A lysine dominates this site. It sits on a helix of the target, the ParE toxin of a bacterial type II toxin-antitoxin system, and its long, positively charged side chain is met by several parts of the binder at once. Around it lie more basic residues, a few acidic ones, and a greasy strip of isoleucine and leucine running between helix and strand. The binder is a nanobody, a single antibody domain that reaches its target mainly through three loops, CDR1, CDR2 and CDR3.

Target sequence: MRIEISRQAEKDLAKIEMPIRKRIIKELLDLENSLAGKDIKKLKGEIDRWRLRVGDYHIIMTIDQDKVIILVLHIGHRREIYR

Starting nanobody: QVQLVESGGGLVQPGGSLRLSCAASGSNVISLSEGWYRQAPGKQRELVAHIDVDDVPKYADSVKGRFTISRDNAKNTVYLQMNSLKPEDTAVYYCNEERVSISRGRISRAEGEDSWGQGTQVTVSS

The two are predicted to dock like this:
Amino acid sequence: MRIEISRQAEKDLAKIEMPIRKRIIKELLDLENSLAGKDIKKLKGEIDRWRLRVGDYHIIMTIDQDKVIILVLHIGHRREIYR
Amino acid sequence: QVQLVESGGGLVQPGGSLRLSCAASGSNVISLSEGWYRQAPGKQRELVAHIDVDDVPKYADSVKGRFTISRDNAKNTVYLQMNSLKPEDTAVYYCNEERVSISRGRISRAEGEDSWGQGTQVTVSS
Repeated sequence: MRIEISRQAEKDLAKIEMPIRKRIIKELLDLENSLAGKDIKKLKGEIDRWRLRVGDYHIIMTIDQDKVIILVLHIGHRREIYR
Repeated sequence: QVQLVESGGGLVQPGGSLRLSCAASGSNVISLSEGWYRQAPGKQRELVAHIDVDDVPKYADSVKGRFTISRDNAKNTVYLQMNSLKPEDTAVYYCNEERVSISRGRISRAEGEDSWGQGTQVTVSS
């Protein structure tokens, strides 16, 4: 799977402190090879929305099986409201 | 391009100490994990110490208890504290890192040919 990042997700990632940012980046790179063993959950009530959890952070993404692309939409702390 | 610059080597007596530094320079590049390697004349390059993305270190058996790897994320610098040095620690020490870049909507590994610097010489001799 190829990993693409939206402009919003780039901005989100840049606000996260470096130790956690590195971990999130490592987890996203690992998705290129396999989704196995990752804390990934399909979000209810939304079309093609998936959540990867890394520590206290949620990574919201889409998964396009036909194009073999994962698009990271935004990244936020689990206690933050998406609104 | 990322440049790795090792420093802190030198000549020291057995039982002495040295602190090696490895600084990475370059924009848009993040180092996920780093390692120190060494190569003595006529020998293969070997892993000395490694620190992963979670700051968990590991060491070669020959240096455990004497060497400590650490990282300063704010300075993008990795250190190797070498204590109780022995003549057999004499080698050129190199740092290496797993690098990534974030550019144009992509995260990619910044794999270069030879991601090794020139190294820093450590000589332990009476």

Residues are numbered sequentially along each chain, not by an antibody scheme. The lysine is the target's Lys22. In the starting model, the binder's Ile30, Leu32 (CDR1) and Val53 (CDR2) lie against it, the backbone of Ser31 hydrogen-bonds to it, and Asn73 in the framework adds another hydrogen bond. Nearby, the binder's Asp54 and Glu98 form salt bridges with the target's Arg23 and Lys26. CDR3 covers the apolar strip, with Val100, Ile102 and Ile107 against residues such as Ile5, Ile25 and Leu29.

Every structure here, and every effect on binding, comes from a computer model's judgement of the interface; nothing was measured. Each variant is compared with the reference, the best design up to that point.

### Variant 1: Ser103 to Gly

I'd call Ser103 to Gly, in CDR3, a predicted winner for binding the target. In the starting design Ser103 has no steady contact with the target, and Gly103 makes only a slight one with the target's Glu10. Glycine is the smallest residue, so the loop may sit a little more easily here, but so faint a contact hardly explains the gain. The change is kept, and the reference now carries Gly103.

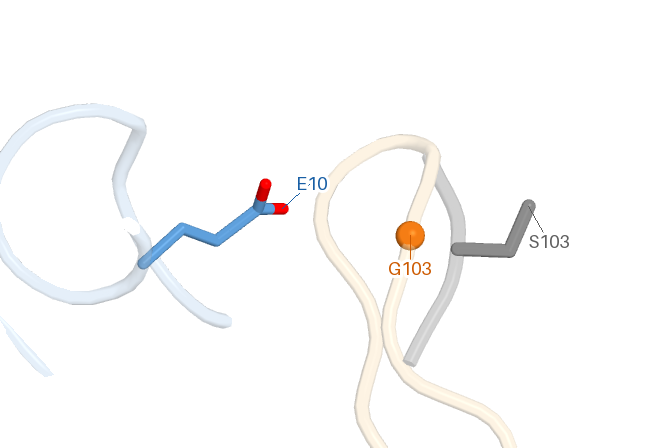
Ser103 to Gly, with the old side chain in gray, the new residue in orange and the target's Glu10 in blue. The close-ups each come from a single predicted structure, whose polar contacts are dashed; a bond that most other predictions lack is treated as absent in the text.

### Variant 2: Val53 to Ile, Gly105 to Arg, Arg106 to Leu, Ile107 to Val

Should Val53 to Ile in CDR2 and Gly105 to Arg, Arg106 to Leu and Ile107 to Val in CDR3 be made together, recognition of the target is predicted to deteriorate. In the reference, Ile107 packs against the target's Ile3, Ile5 and Leu29 and pairs backbone to backbone with Ile3, while Gly105 pairs in the same way with Ile5. In the variant, Leu106 covers Ile5, Leu28 and Leu29, but Val107 has no steady contact and the pairing at 105 is gone. Ile53 still packs on Lys22 and Lys26, and now on Arg23. Arg105 now lies near the target's Arg2, where like charges should repel, though Arg106 already had that problem. The four changes can't be separated, and the reference stands.

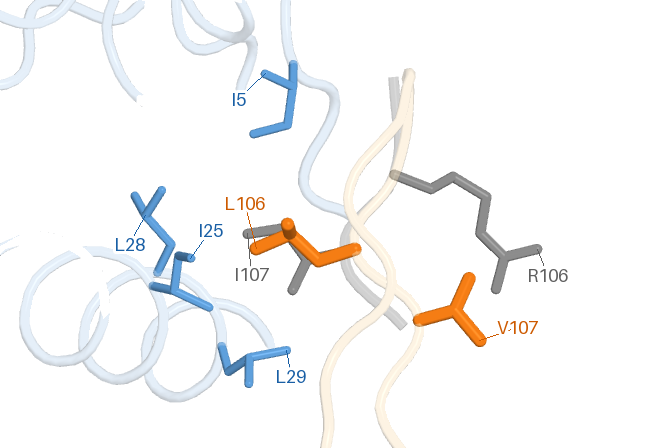
Ile107 to Val and Arg106 to Leu, with the old binder laid onto the new pose, near the target's Ile5, Ile25, Leu28 and Leu29.

### Variant 3: Asp54 to Gln, Gly103 to Leu, Arg104 to His

Our calculations indicate that Asp54 to Gln in CDR2, combined with Gly103 to Leu and Arg104 to His in CDR3, disfavors complex formation with the target. In this reference model Asp54 only grazes the target's Arg23, and Gln54 does the same. Glutamine is uncharged, however, so it can't offer arginine a salt bridge, which may be part of the cost. Leu103 finds no steady contact, and His104 touches Glu10 as lightly as Arg104 did. Elsewhere, Val100 loses its packing on Ile25 and Leu29, and Ile107 loses its backbone pairing with Ile3. No single change can be blamed, and none is kept.

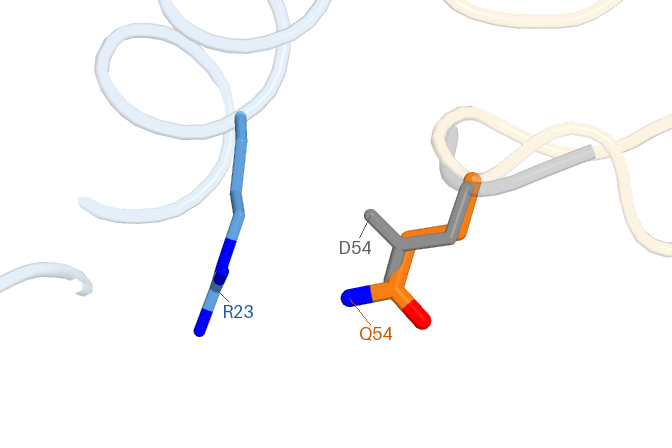
Asp54 to Gln, beside the target's Arg23.

### Variant 4: Ser31 to Tyr, Arg106 to Asp, Ile107 to Ala

I'd call the set Ser31 to Tyr in CDR1, with Arg106 to Asp and Ile107 to Ala in CDR3, a heavy predicted loser for binding the target. In the reference, the backbone of Ser31 hydrogen-bonds to Lys22, Arg106 packs on Arg2 despite their like charges, and Ile107 packs on Ile3, Ile5 and Leu29. The variant's complex is modelled too uncertainly for its new contacts to be read. One plausible factor is size: alanine is much smaller than isoleucine and would cover less of the apolar strip. The share of each change remains unknown, and the reference is unchanged.

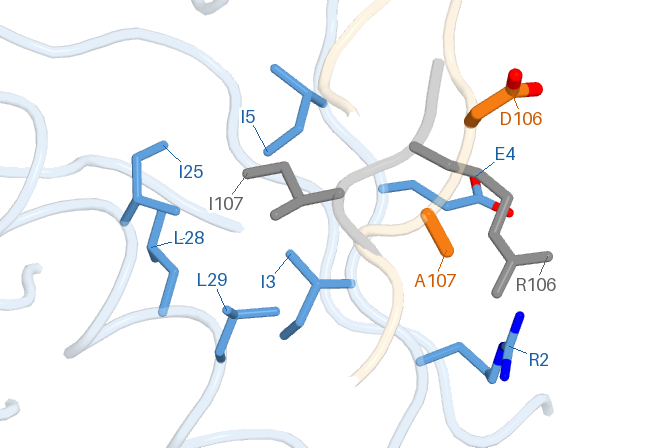
Ile107 to Ala and Arg106 to Asp, near target residues including Arg2, Ile3, Ile5 and Leu29.

### Variant 5: Asp55 to Gly, Arg99 to Leu, Glu111 to Ser

Should Asp55 to Gly in CDR2 and Arg99 to Leu and Glu111 to Ser in CDR3 be made together, recognition of the target is predicted to improve. None of the three positions has a steady contact with the target, before or after. The one gain seen is elsewhere: the binder's Asn73 now packs on the target's Met18 as well. The contacts don't really explain the result, nor do they show which change matters. All three are carried forward, alongside Gly103.

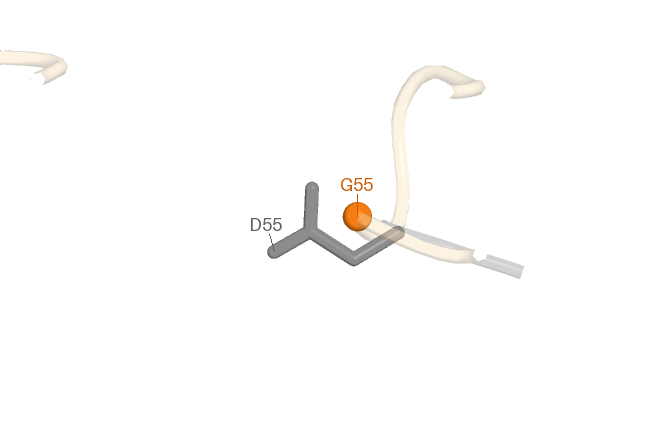
Asp55 to Gly, with no target residue close enough to be drawn.

### Variant 6: Leu32 to Met, Asp54 to Ser, Arg106 to Leu

Our calculations indicate that Leu32 to Met in CDR1, Asp54 to Ser in CDR2 and Arg106 to Leu in CDR3, made together, disfavor complex formation with the target. Met32 keeps Leu32's packing on Lys22, Ile25 and Lys26. Leu106 lies against Arg2 and Glu4. Ser54, however, has no steady contact, whereas Asp54 holds a salt bridge with Arg23 in the reference. Short and uncharged, serine can't replace that bridge, a likely part of the loss. The salt bridge between the binder's Glu98 and the target's Lys26 also disappears. The reference stays as it was.

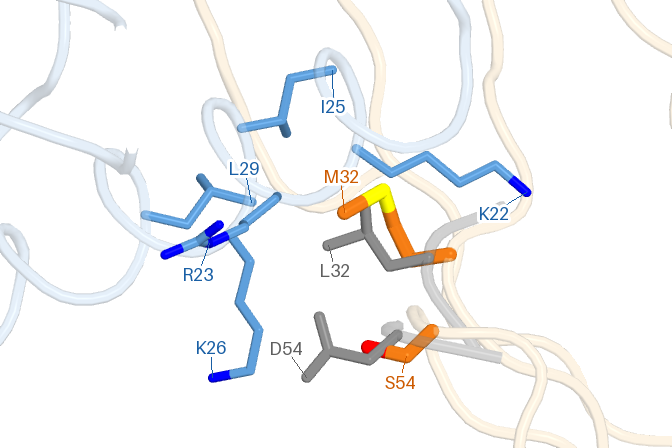
Leu32 to Met and Asp54 to Ser, near the target's Lys22, Arg23, Ile25, Lys26 and Leu29.

### Variant 7: Gly105 to Met

I'd call Gly105 to Met, a lone change in CDR3, a heavy predicted loser for binding the target. Gly105 pairs backbone to backbone with the target's Ile5, and Met105 is still modelled making that pairing. What differs is size: glycine has no side chain, and methionine brings a long one to a place that may have little room for it. Because nothing else changes, the predicted loss belongs to this substitution. Gly105 remains.

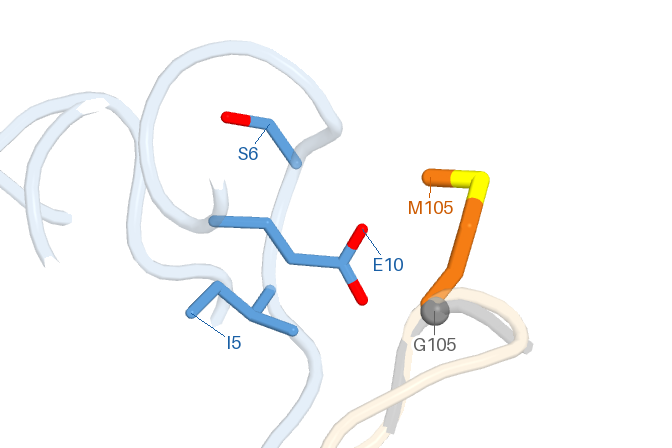
Gly105 to Met, near the target's Ile5, Ser6 and Glu10.

### Variant 8: Leu32 to Glu, Glu98 to Gln, Ile107 to Val, Arg109 to Phe

Should Leu32 to Glu in CDR1 and Glu98 to Gln, Ile107 to Val and Arg109 to Phe in CDR3 be made together, recognition of the target is predicted to deteriorate sharply. The reference has Leu32 on Lys22, Ile25 and Lys26, a salt bridge from Glu98 to Lys26, Ile107 on the apolar strip, and Arg109 packing on Leu29 and bridging to Asp30. The new complex isn't modelled confidently enough to show what replaces these. A charged Glu32 would be a poor partner for apolar Ile25, which may contribute, but four changes are mixed here. None is adopted.

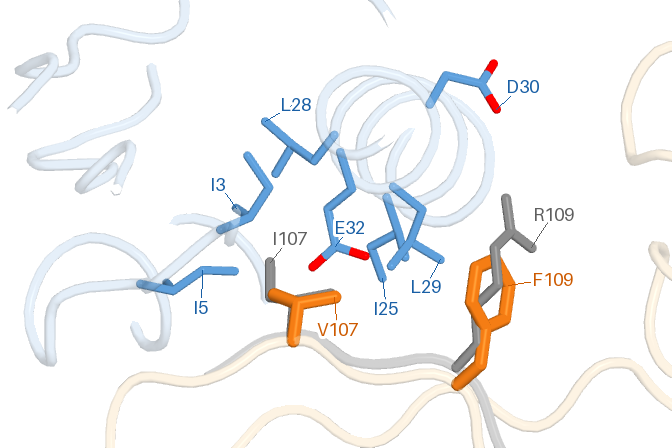
Ile107 to Val and Arg109 to Phe, near target residues including Ile3, Ile5, Leu29 and Asp30.

### Variant 9: Gly105 to His

Our calculations indicate that Gly105 to His, again a single change in CDR3, disfavors complex formation with the target. The predicted loss is plain, though smaller than with Met105. As before, the backbone pairing with the target's Ile5 survives, so the harm doesn't show as a lost contact. The bulk of the imidazole ring, where glycine has no side chain, is the simplest inference. The reference keeps Gly105.

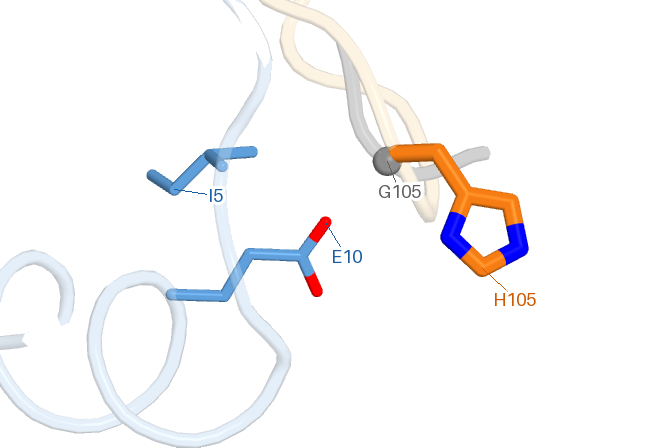
Gly105 to His, near the target's Ile5 and Glu10.

### Variant 10: Asn28 to Gly, Ser31 to Pro, Ser101 to Gln, Gly112 to Pro

I'd call the set Asn28 to Gly and Ser31 to Pro in CDR1, with Ser101 to Gln and Gly112 to Pro in CDR3, a predicted winner for binding the target. Only position 31 has a steady contact with the target, and it is unaltered: the backbone of Pro31 hydrogen-bonds to Lys22 just as that of Ser31 did. Since this bond doesn't come from the side chain, the swap can leave it in place. The contacts give no reason for the improvement and don't say which change earns it. All four join the reference.

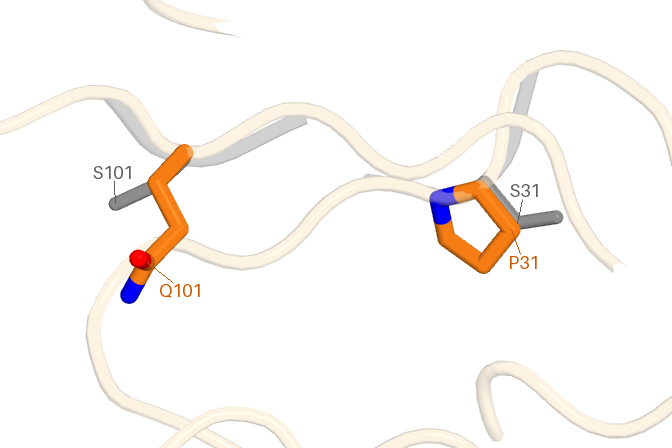
Ser31 to Pro and Ser101 to Gln, with no target residue close enough to be drawn.

### Variant 11: Ile30 to Pro, Pro31 to Ser, Gly105 to Asn

Should Ile30 to Pro and Pro31 to Ser in CDR1 be made along with Gly105 to Asn in CDR3, recognition of the target is predicted to deteriorate. Ile30 packs on the target's Lys22 and Ile25, and Pro30 has no steady contact, so apolar cover is lost, a likely contributor. Ser31 and Asn105 keep the backbone hydrogen bonds of the residues they replace. Arg109 gains a salt bridge with Glu32, while Glu98 loses its own with Lys26. The changes aren't separated, and the reference stands.

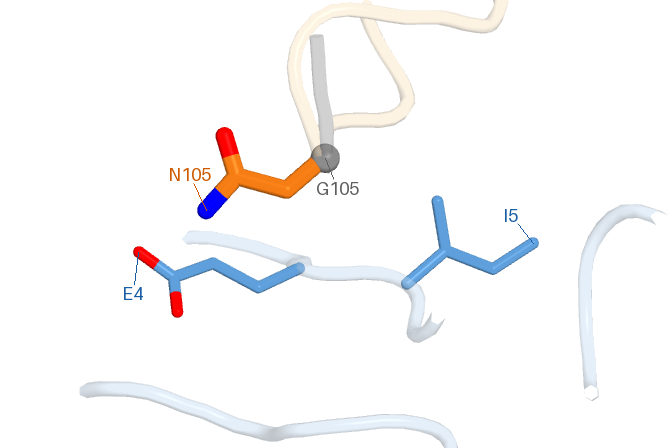
Gly105 to Asn, near the target's Glu4 and Ile5.

### Variant 12: Asp52 to Asn

Our calculations indicate that Asp52 to Asn, in CDR2, is neutral toward complex formation with the target. The swap removes a negative charge while keeping nearly the same size. Neither residue has a steady contact with the target, which fits the flat result. The reference keeps Asp52.

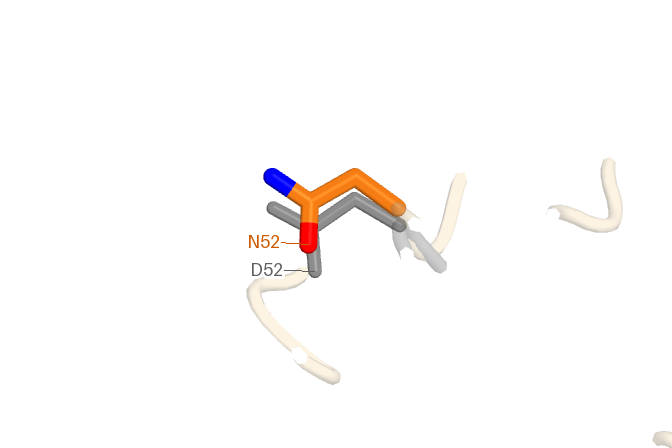
Asp52 to Asn, with no target residue close enough to be drawn.

### Variant 13: Ile30 to Pro, Leu32 to Ile, Glu34 to Gln

I'd call the set Ile30 to Pro, Leu32 to Ile and Glu34 to Gln, all in CDR1, a heavy predicted loser for binding the target. Pro30 gives up Lys22 and Ile25 and packs on Met18 instead. Ile32 keeps only Lys26 of the three residues that Leu32 covers, and Gln34 loses Glu34's light touch on Lys22. The salt bridge between Glu98 and Lys26 goes too, though Arg109 gains one with Glu32. The shrinking apolar cover around Lys22 and Ile25 is a reasonable explanation, shared among changes that can't be told apart. None is kept.

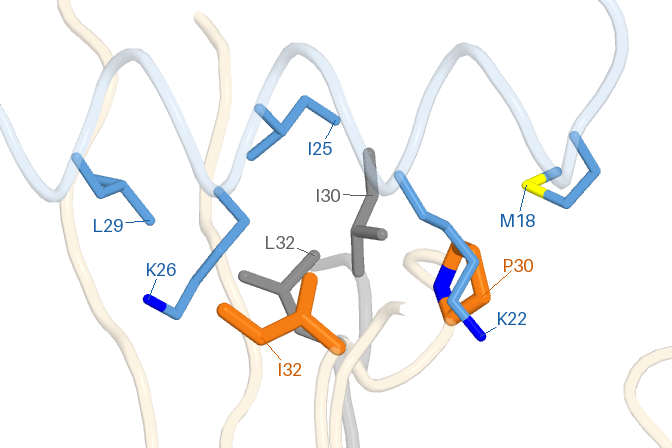
Leu32 to Ile and Ile30 to Pro, near the target's Met18, Lys22, Ile25, Lys26 and Leu29.

### Variant 14: Ser108 to Thr

Should Ser108 to Thr be made in CDR3, recognition of the target is expected to continue unaltered. Ser108 only brushes the target's Leu29, and Thr108 has no steady contact. The two side chains are both small and polar, and so slight a contact seems to be worth little. The reference keeps Ser108.

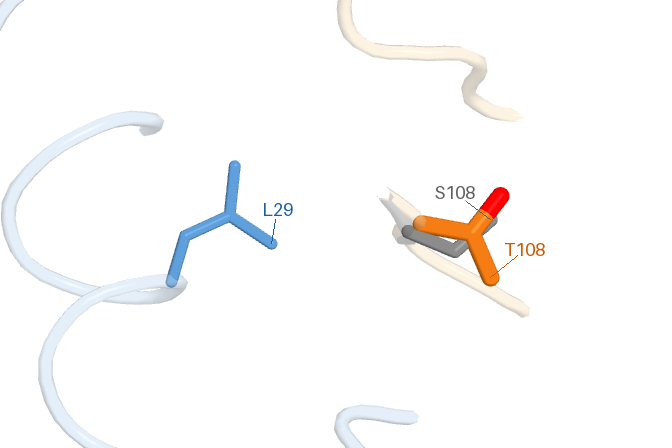
Ser108 to Thr, near the target's Leu29.

### Variant 15: Val53 to Ile, Gly105 to Glu, Ser108 to Ala

Our calculations indicate that Val53 to Ile in CDR2, together with Gly105 to Glu and Ser108 to Ala in CDR3, disfavors complex formation with the target. Ile53 packs on Lys22, Arg23 and Lys26 exactly as Val53 does, and Ala108 touches Leu29 as lightly as Ser108. Glu105 keeps the backbone pairing with Ile5, but it adds a side chain where the reference has none, and that bulk may be the trouble. The salt bridge between Glu98 and Lys26 is also lost. The reference is unchanged.

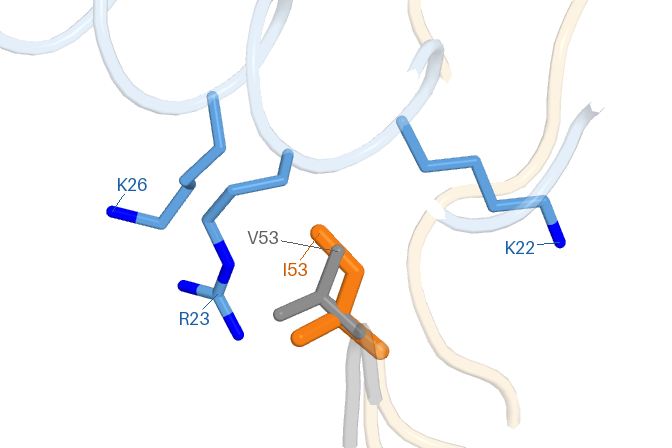
Val53 to Ile, near the target's Lys22, Arg23 and Lys26.

### Variant 16: Gly103 to Ser

I'd call Gly103 to Ser, which undoes the first change in CDR3, neutral for binding the target by prediction. Gly103 touches Glu10 only slightly, and Ser103 has no steady contact. The same swap mattered in the starting design but hardly registers now, so its value appears to depend on the residues around it. The contacts don't show why. Gly103 stays.

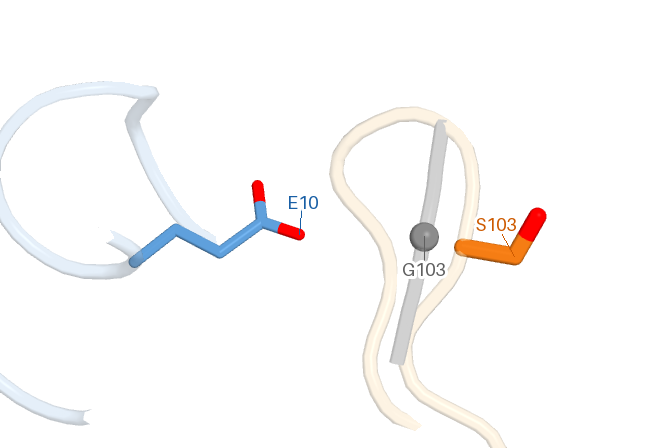
Gly103 to Ser, near the target's Glu10.

### Variant 17: Pro31 to Tyr, Glu34 to Thr, Val100 to Ile, Ile107 to Arg

Should Pro31 to Tyr and Glu34 to Thr in CDR1 be made with Val100 to Ile and Ile107 to Arg in CDR3, recognition of the target is predicted to deteriorate sharply. In the reference, Pro31 holds Lys22 through its backbone, Val100 packs on Ile25 and Leu29, and Ile107 packs on Ile3, Ile5 and Leu29. The variant's own contacts are too uncertain to read. Arg107 would set a positive charge against that apolar strip, a likely problem, though the other changes may add to it. The reference stands.

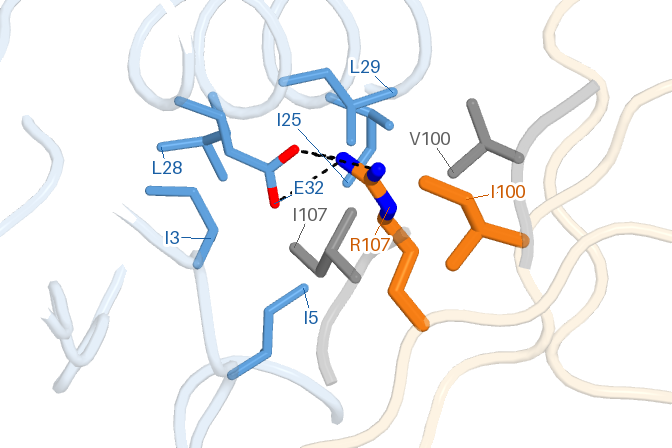
Ile107 to Arg and Val100 to Ile, near target residues including Ile3, Ile5, Ile25 and Leu29.

### What this target wants from a binder

The best design overall is the reference that came out of variant 10. It carries eight changes from the start: Asn28 to Gly, Ser31 to Pro, Asp55 to Gly, Arg99 to Leu, Ser101 to Gln, Ser103 to Gly, Glu111 to Ser and Gly112 to Pro. It is predicted to bind far better than the starting design, and its interface is modelled with moderate confidence.

Best design: QVQLVESGGGLVQPGGSLRLSCAASGSGVIPLSEGWYRQAPGKQRELVAHIDVDGVPKYADSVKGRFTISRDNAKNTVYLQMNSLKPEDTAVYYCNEELVQIGRGRISRASPEDSWGQGTQVTVSS

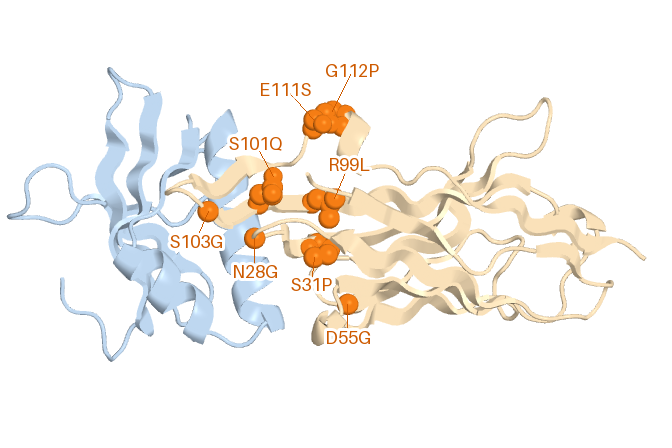
The whole final complex, with the target in pale blue, the binder in pale orange and the side chains that differ from the start as orange spheres.

The predictions favor a binder that surrounds the target's Lys22 with apolar side chains and meets its basic neighbors with acids. Ile30 and Leu32 supply the apolar cover. Proline at 30, and isoleucine, methionine or glutamate at 32, appear only in losing sets, although Met32 keeps its contacts. Asp54 suits Arg23 and Glu98 suits Lys26; uncharged replacements at either position also appear only in losing sets. At 31 the backbone does the work, so serine and proline both serve, while tyrosine features in two heavy losses.

On the apolar strip, Ile107 looks best left alone: valine, alanine and arginine all arrive in losing combinations. Arg106 is less clear, since it sits near the like-charged Arg2, yet neither leucine nor aspartate comes with a gain.

The firmest lesson is at 105, which should stay glycine. Methionine and histidine each do harm alone, and arginine, asparagine and glutamate all occur in losing sets. Positions 52 and 108 tolerate the single, conservative swaps tried there, and 103 accepts glycine or serine in the final design.

Finally, both improving sets changed mostly residues with no steady contact with the target. The predictions therefore favor holding the contact residues fixed and exploring the positions around them, even when the contacts can't say why that helps.